# Exploring an antibody interface with stage V sporulation protein S

The target is stage V sporulation protein S: MEVLKVSARSRSTAVAGAIAGVIREGNVAEVQAIGAGAVNQAVKAVAIARTYLEEDGIDIVCIPSFVEIDIDGQERTAVKLTVRRAS

The binder is an antibody Fv that starts as: VH: QVQLVQSGGEVKKPGASVKVSCKASGYSLAENGISWVRQAPGQGLEWMGWISGWLVETKYAQKVQGRVSMTIDTHTSTANMELRSLRSDDTAVYYCAKFDYEVLGEKDYKGKAVWGQGTTVTVSS VL: DVVMTQSPLSLPVTLGQPASISCRSSQSLLQRLGRNALSWFQQRPGQSPRRLIYKASYRDSGVPDRFSGSGSGTDFTLKISRVEAEDVGVYYCMQTVQFPYTFGGGTKVEIK

A model of the two together, with the target as the first chain:
């Protein structure tokens, strides 16, 4: 499983490329985002990655959840998008 | 390995500004944050602020609010702290530090705190 | 702001004997996942600080097992089971439950 941290300033196409790469390698992508702007970029990235992976004949699912993560000693709630092959 | 290497010491007059840099290696400033901590001669540690490239957030201690600016340059992998309108009680050693730990699994962690070597700033009138 | 109070301020110790340092916070440091946002740092003379303990009780990488942390909520303790000459220095607790992060006033450990 590969963890991808997304900010509000992340380029959605760059994140999408990273997601697609992880999926092509047969791995699971865990996309972490804190805050509305970061979540927006993360969701866009998953949508774009889906398009890239269609060219490879790979179908994906995205499962959103909450995760508590440690940011420099302080716990923060993140949105986690688990992206994996659809079976 | 993670390292934080700071710029050299400086002597300043009251009213001037100082900029302390902190170059990170083995560690992505775009993915994590960094704190700034100072220590006046013979005194304890005082947290000044924190900046995160990932969260795009900056927090400052109230005592220095309005006089301090913290930035990250991901191209040069360098964090900068600028303190303006210097006073004699700003004389201190200034540190950058990261207080992270790595999650290896459920209830399985690995500590990875790192401090820079410190930068002495002397404000003399 | 969260006030961190350390005691004692000065701690003379005999080599090979245990030492204990107290840190108290003005509010609970306990977080949602049941961990306390409390760290302990050691600063040897003339050196940068180094972290010994994080989350109240976890040793940082490379820290000898003679150092241990305990406590929860507002009351925390750092113990050195057998003091060595290299343990001389000032020890600080720090909370990271909320901004601004705050340190205790320090405890100076000296060999006597």
């Amino acid at each position: 499983m590969e963890v991808l941290k997304v900010s509000a300033r992340s380029r959605s196409t760059a994140v999408a490329g990273a997601i697609a790469g992880v999926i092509r390698e047969g791995n699971v992508a865990e996309v972490q985002a804190i805050g509305a702007g970061a979540v927006n970029q993360a969701v866009k990235a998953v949508a774009i990655a889906r398009t890239y992976l269609e060219e490879d004949g790979i179908d994906i699912v995205c499962i959103p959840s909450f995760v508590e993560i440690d940011i420099d000693g302080q716990e923060r709630t993140a949105v986690k998008l688990t992206v994996r092959r659809a079976s | 390995q993670v390292q934080l290497v700071q710029s050299g010491g400086e002597v300043k007059k009251p009213g001037a500004s100082v900029k302390v840099s902190c170059k990170a290696s083995g560690y992505s400033l775009a993915e994590n944050g960094i704190s700034w901590v100072r220590q006046a001669p013979g005194q304890g540690l005082e947290w000044m602020g924190w900046i995160s490239g990932w969260l795009v957030e900056t927090k400052y201690a109230q005592k220095v609010q309005g006089r301090v600016s913290m930035t990250i340059d991901t191209h040069t992998s360098t964090a900068n702290m600028e303190l303006r309108s210097l006073r004699s009680d700003d004389t201190a050693v200034y540190y950058c530090a990261k207080f992270d730990y790595e999650v290896l699994g459920e209830k399985d962690y690995k500590g990875k705190a790192v401090w820079g070597q410190g930068t002495t700033v002397t404000v003399s009138s | 702001d969260v006030v961190m109070t350390q005691s004692p301020l000065s701690l003379p110790v005999t080599l090979g004997q245990p030492a204990s340092i107290s840190c108290r916070s003005s509010q609970s440091l306990l977080q949602r996942l049941g961990r306390n946002a409390l760290s302990w740092f050691q600063q040897r003379p003339g050196q940068s600080p180094r972290r010994l303990i994080y989350k109240a009780s976890y040793r940082d990488s490379g820290v000898p097992d003679r150092f241990s942390g305990s406590g929860s909520g507002t009351d925390f303790t750092l113990k050195i089971s057998r003091v060595e000459a290299e343990d001389v220095g000032v020890y600080y607790c720090m909370q990271t439950v909320q901004f601004p992060y705050t340190f205790g006033g320090g405890t100076k450990v000296e060999i006597k």

The site centers on target residues E68 to T77, two strands joined by a loop at D72 and G73, beside a patch that includes K5, Q32 and I34. Numbering is sequential along each chain. All structures and binding effects here are computed predictions, not measurements.

## Mutant 1

With VL K55I and VL V97I, does the antibody bind less or more avidly than the starting design?

About equally, by prediction. VL residue 55 gives up faint contact with target G73 and E75, and residue 97 still only grazes Q74. VL R35 gains a salt bridge to E75, but the starting design stays.

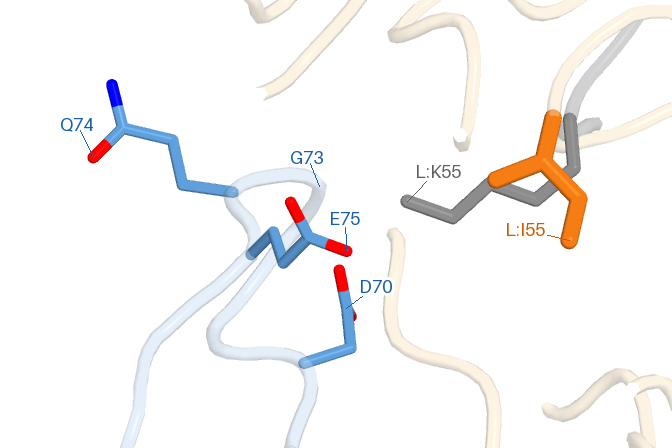
VL K55I near target G73 and E75, with the old side chain gray, the new one orange and target residues blue. Each close-up shows one of several predicted models, with close polar atoms joined by dashes; the text counts only contacts that most of the models share.

## Mutant 2

What would you expect from VH W54N with VH E57Y?

Expect far weaker binding. In CDR-H2, W54 lies against target K5, Q32, I34, I69 and I71, while E57 forms a salt bridge with R76. The mutant cannot be placed reliably, and losing either interaction could be responsible.

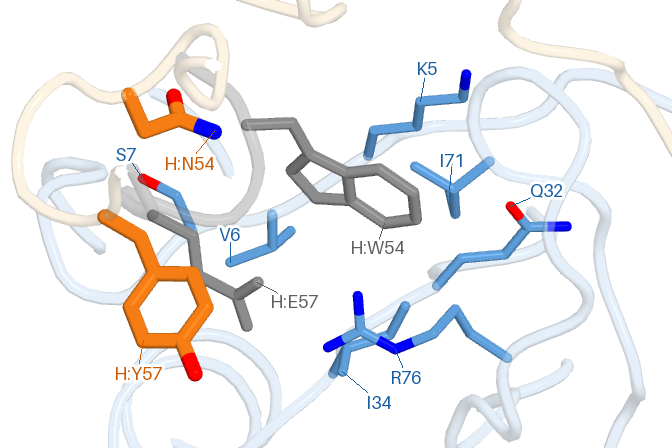
VH W54N and E57Y overlaid on the earlier pose, near target I34, I71 and R76.

## Mutant 3

What do VH E31Y and VL R32Y do to binding?

Predicted binding holds steady. VH residue 31 still only brushes target K5. VL residue 32 trades a hydrogen bond to target T77 for packing against E68 and a backbone hydrogen bond to E75, apparently an even exchange.

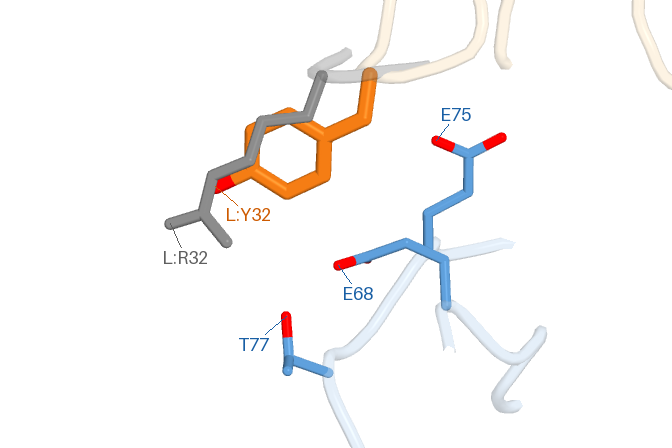
VL R32Y beside target E68, E75 and T77.

## Mutant 4

Could VH E57R and VL L33F cost the binder some grip?

Yes, the modelled grip loosens greatly, and no reliable pose emerges. Arginine replaces the acidic partner of target R76, plausibly turning attraction into repulsion. The bulkier phenylalanine, where leucine rested against target E68, may also contribute.

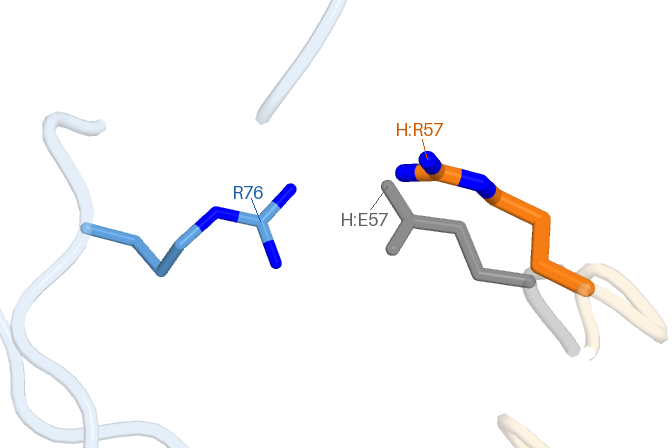
VH E57R overlaid on the earlier pose, beside target R76.

## Mutant 5

With VL R35N and VL V97L, is binding less or more avid?

About equally avid, the prediction says. Both positions remain peripheral, only skimming target E75 and Q74 respectively. New contacts elsewhere, including a salt bridge from VL K55 to target E68, bring no net benefit.

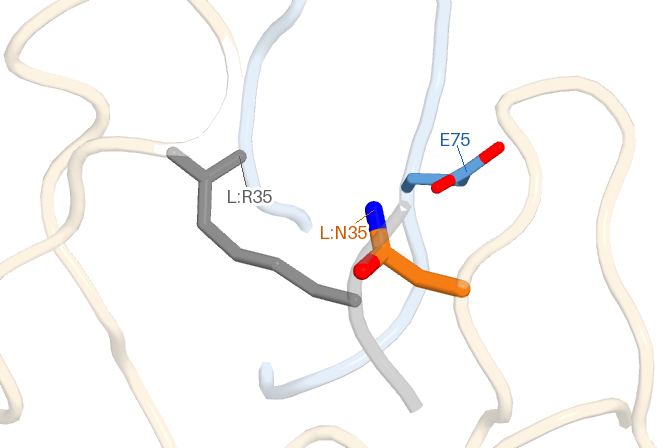
VL R35N beside target E75.

## Mutant 6

What would you expect from VH Y101E with VL Y101R?

Expect stronger binding, and both substitutions carry forward into the best design so far. In CDR-L3, arginine keeps tyrosine's hydrogen bond to the target D72 backbone, adds a salt bridge to that acid, and packs and hydrogen-bonds with Q74. In CDR-H3, glutamate loses tyrosine's hydrogen bond and packing with target D70. This pair alone cannot separate their effects.

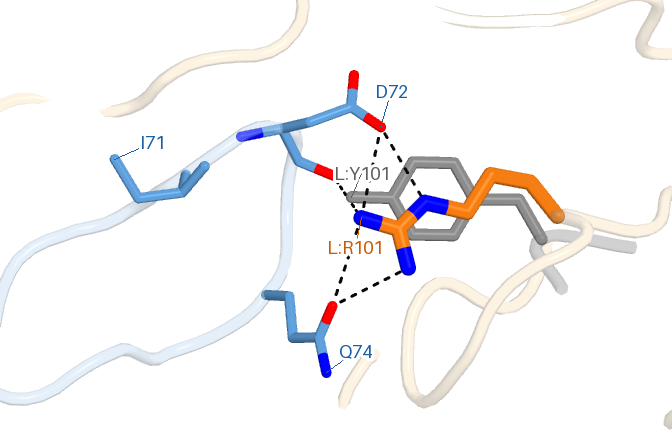
VL Y101R beside target I71, D72 and Q74.

## Mutant 7

What does VL R101D do to binding?

It sharply weakens predicted binding, leaving no dependable pose. Aspartate probably falls short of arginine's contacts with target Q74 and confronts D72 with another negative charge.

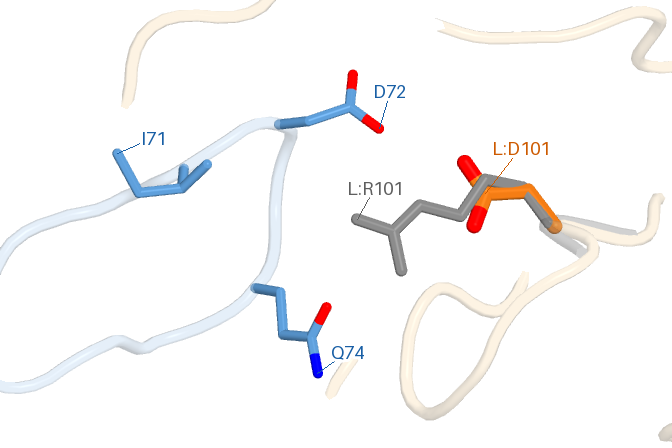
VL R101D overlaid on the earlier pose, near target D72 and Q74.

## Mutant 8

Could VH V103F and VH Y109F loosen the grip?

No, the predicted grip stays much as before. In CDR-H3, F103 settles against target Q32 and I69, where valine only grazed E68 and I69. Residue 109 has no consistent contact either way. The extra packing brings no evident gain, and neither substitution is kept.

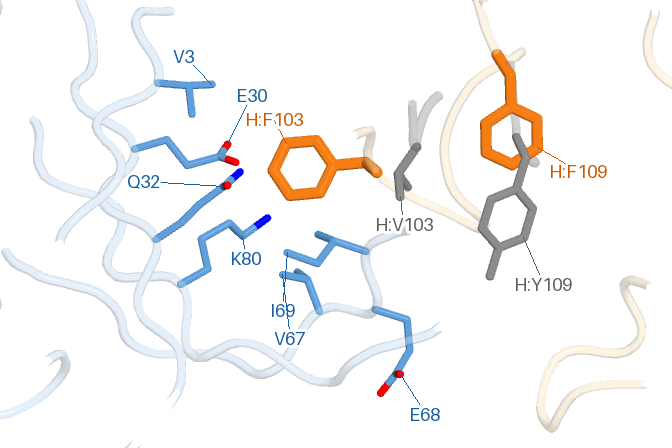
VH V103F and Y109F with target Q32, E68 and I69.

## Mutant 9

With VH E101Y and VH G105N, does the antibody bind less or more avidly than the best design so far?

About equally, as modelled. Tyrosine regains its hydrogen bond and packing with target D70, while residue 105 stays off the interface. This reversal is not kept, but its small effect suggests that VL R101 supplies the gain in mutant 6.

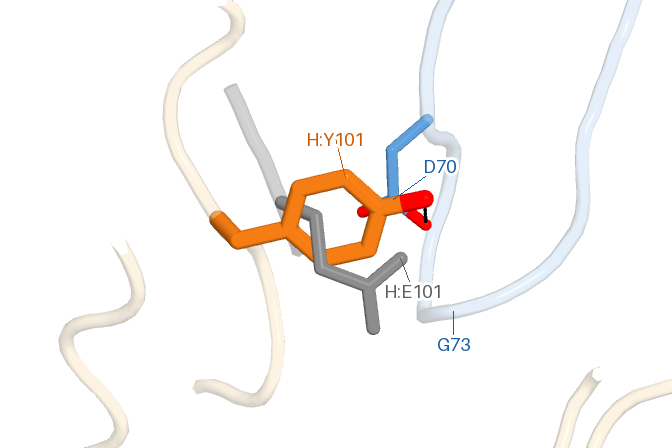
VH E101Y beside target D70 and G73.

## Mutant 10

What would you expect from VH S35Q with VL R101S?

Expect weaker binding. Glutamine loses the hydrogen bond from VH S35 to target D72, and the short serine at VL 101 loses arginine's hold on D72 and Q74. Both remove partners from the same acid, so either may matter.

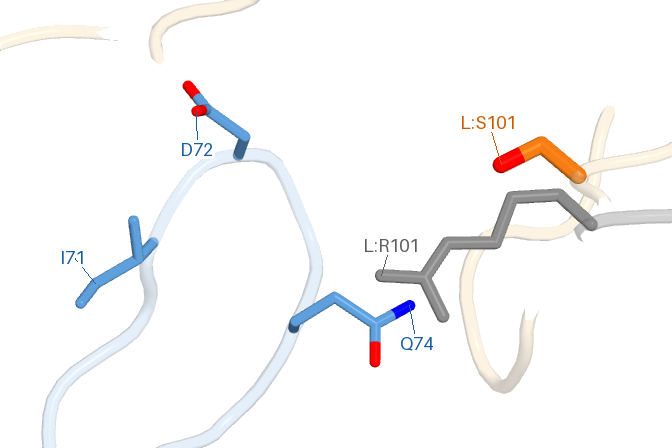
VL R101S beside target I71, D72 and Q74.

## Mutant 11

What do VL L33Y and VL T96I do to binding?

Nothing notable is predicted. Tyrosine still lies against target E68, adding a hydrogen bond to it and packing with E75. Isoleucine stays against target G73 but lacks threonine's hydroxyl for bonding to its backbone. Gains and losses may cancel.

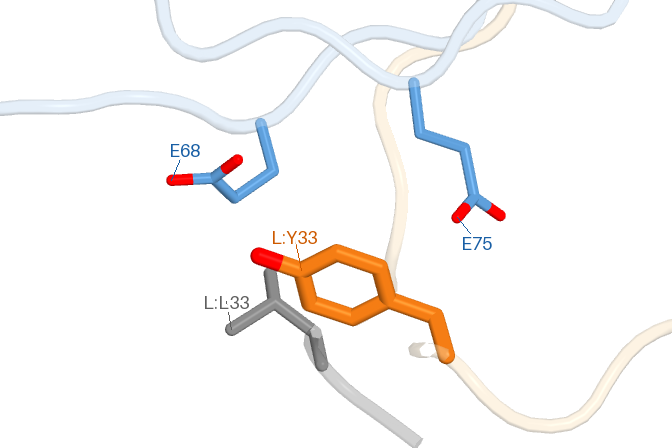
VL L33Y beside target E68 and E75.

## Mutant 12

Could VH W54V cost the binder some grip?

Yes, the computed grip loosens. Tryptophan spans target K5, S7, Q32, I34, I69 and I71 and hydrogen-bonds to the V6 backbone. Valine merely brushes S7 and I71, suggesting that this patch needs a broad ring, and that hydrophobicity alone is insufficient.

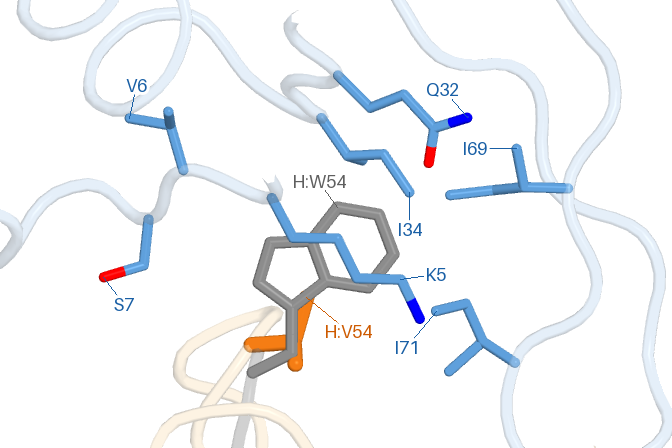
VH W54V among target V6, S7, I34 and I71.

## Mutant 13

With VH S35N and VH W54H, is binding less or more avid?

Less avid, by prediction, and the pose shifts. Asparagine loses serine's hydrogen bond to target D72, while histidine retains only S7 from tryptophan's patch. The smaller, more polar ring seems a poor substitute, though both changes may contribute.

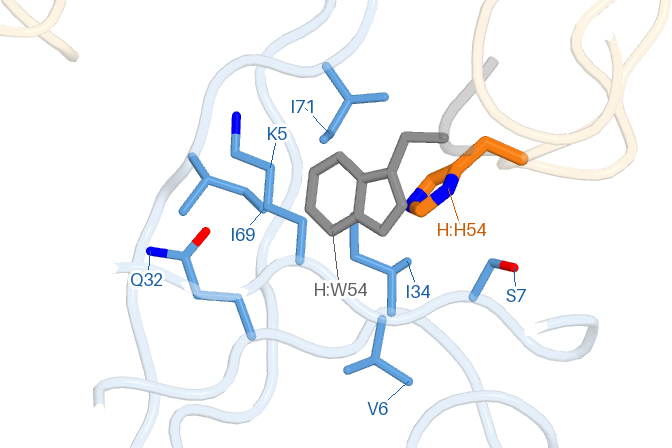
VH W54H among target S7, I34, I69 and I71.

## Mutant 14

What would you expect from VL Q31Y with VL R101K?

Expect weaker binding. Tyrosine keeps glutamine's packing against target E75 but loses the bond to its backbone. Lysine holds the target D72 backbone yet misses the salt bridge and Q74, hinting that charge alone cannot replace arginine's branched hydrogen-bonding tip.

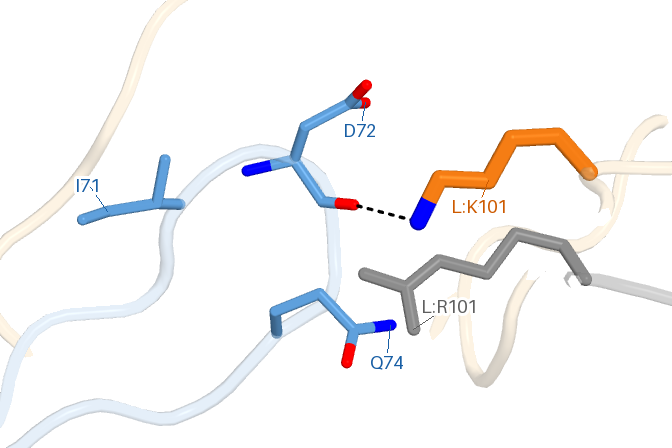
VL R101K beside target I71, D72 and Q74.

## Mutant 15

What do VL R32K and VL R101Y do to binding?

They weaken predicted binding. Lysine preserves the salt bridge that VL R32 now makes with target E68 but drops the hydrogen bond to T77. Tyrosine retains only the bond to the target D72 backbone, again consistent with a preference for arginine.

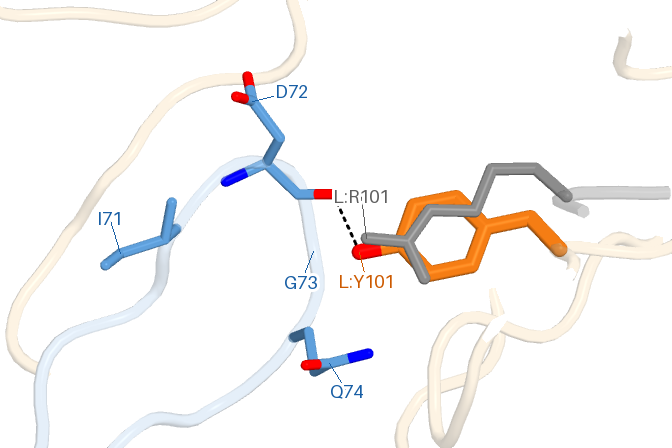
VL R101Y beside target D72, G73 and Q74.

## Mutant 16

Could VL L33A and VL K55R loosen the grip?

No, the modelled grip holds. Alanine exchanges leucine's packing against target E68 for a backbone hydrogen bond to E75. Arginine keeps the salt bridge that VL K55 now forms with target D70, adding packing there but losing a bond to the G73 backbone. Neither is kept.

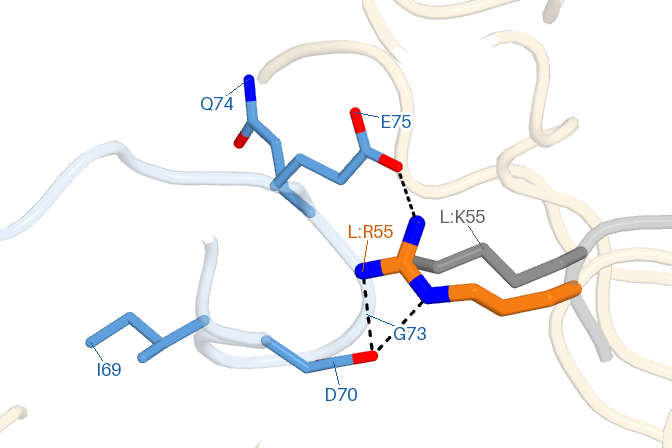
VL K55R beside target D70 and G73.

## Mutant 17

With VH G33S and VH L104G, does the antibody bind less or more avidly?

More avidly, by prediction, and both substitutions carry forward. Neither position had a consistent contact before; now serine grazes target D72, and glycine grazes Q32 and I69. Such faint contacts do not explain the improvement.

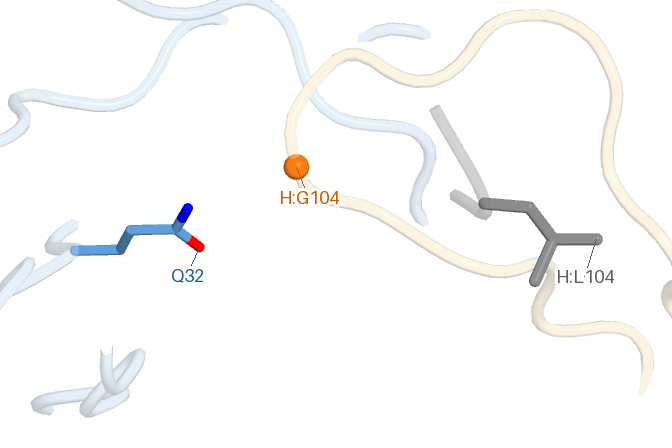
VH L104G near target Q32, with the old binder overlaid on the new pose.

## Mutant 18

What would you expect from VH E101L?

Expect stronger binding, and leucine is kept. In the best design so far, VH E101 presses against target D70, acid beside acid. Leucine hardly contacts D70, so the gain probably reflects relief from repulsion. Tyrosine may offer no such gain in mutant 9 because glutamate only skims D70 at that stage.

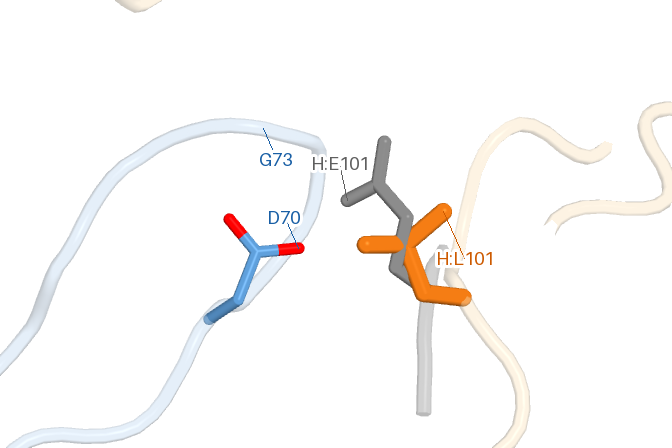
VH E101L beside target D70 and G73.

## What the target wants

The best design overall carries VH G33S, VH Y101L, VH L104G and VL Y101R: VH: QVQLVQSGGEVKKPGASVKVSCKASGYSLAENSISWVRQAPGQGLEWMGWISGWLVETKYAQKVQGRVSMTIDTHTSTANMELRSLRSDDTAVYYCAKFDLEVGGEKDYKGKAVWGQGTTVTVSS VL: DVVMTQSPLSLPVTLGQPASISCRSSQSLLQRLGRNALSWFQQRPGQSPRRLIYKASYRDSGVPDRFSGSGSGTDFTLKISRVEAEDVGVYYCMQTVQFPRTFGGGTKVEIK

It is predicted to bind far better than the start, with moderate confidence in the modelled interface.

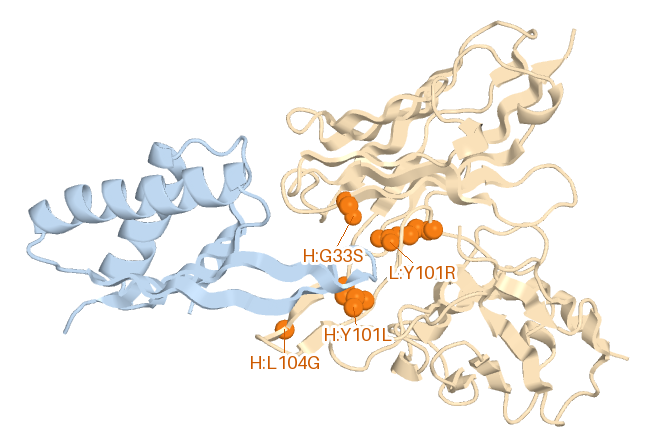
The final complex, with the target pale blue, the binder pale orange and side chains that differ from the start as orange spheres.

The predictions favor two anchors: arginine at VL 101 to engage target D72 and Q74, and tryptophan at VH 54 to cover the patch around target I34, I69 and I71. Paired substitutions suggest, less firmly, keeping the small hydrogen-bond donor VH S35 by target D72 and the acidic VH E57 opposite R76.

They also favor uncharged leucine over glutamate at VH 101, and VH S33 together with G104, while extra contacts at the rim bring little. By these predictions, avoid shrinking either anchor or pressing an acidic side chain against target D70 or into arginine's place beside D72.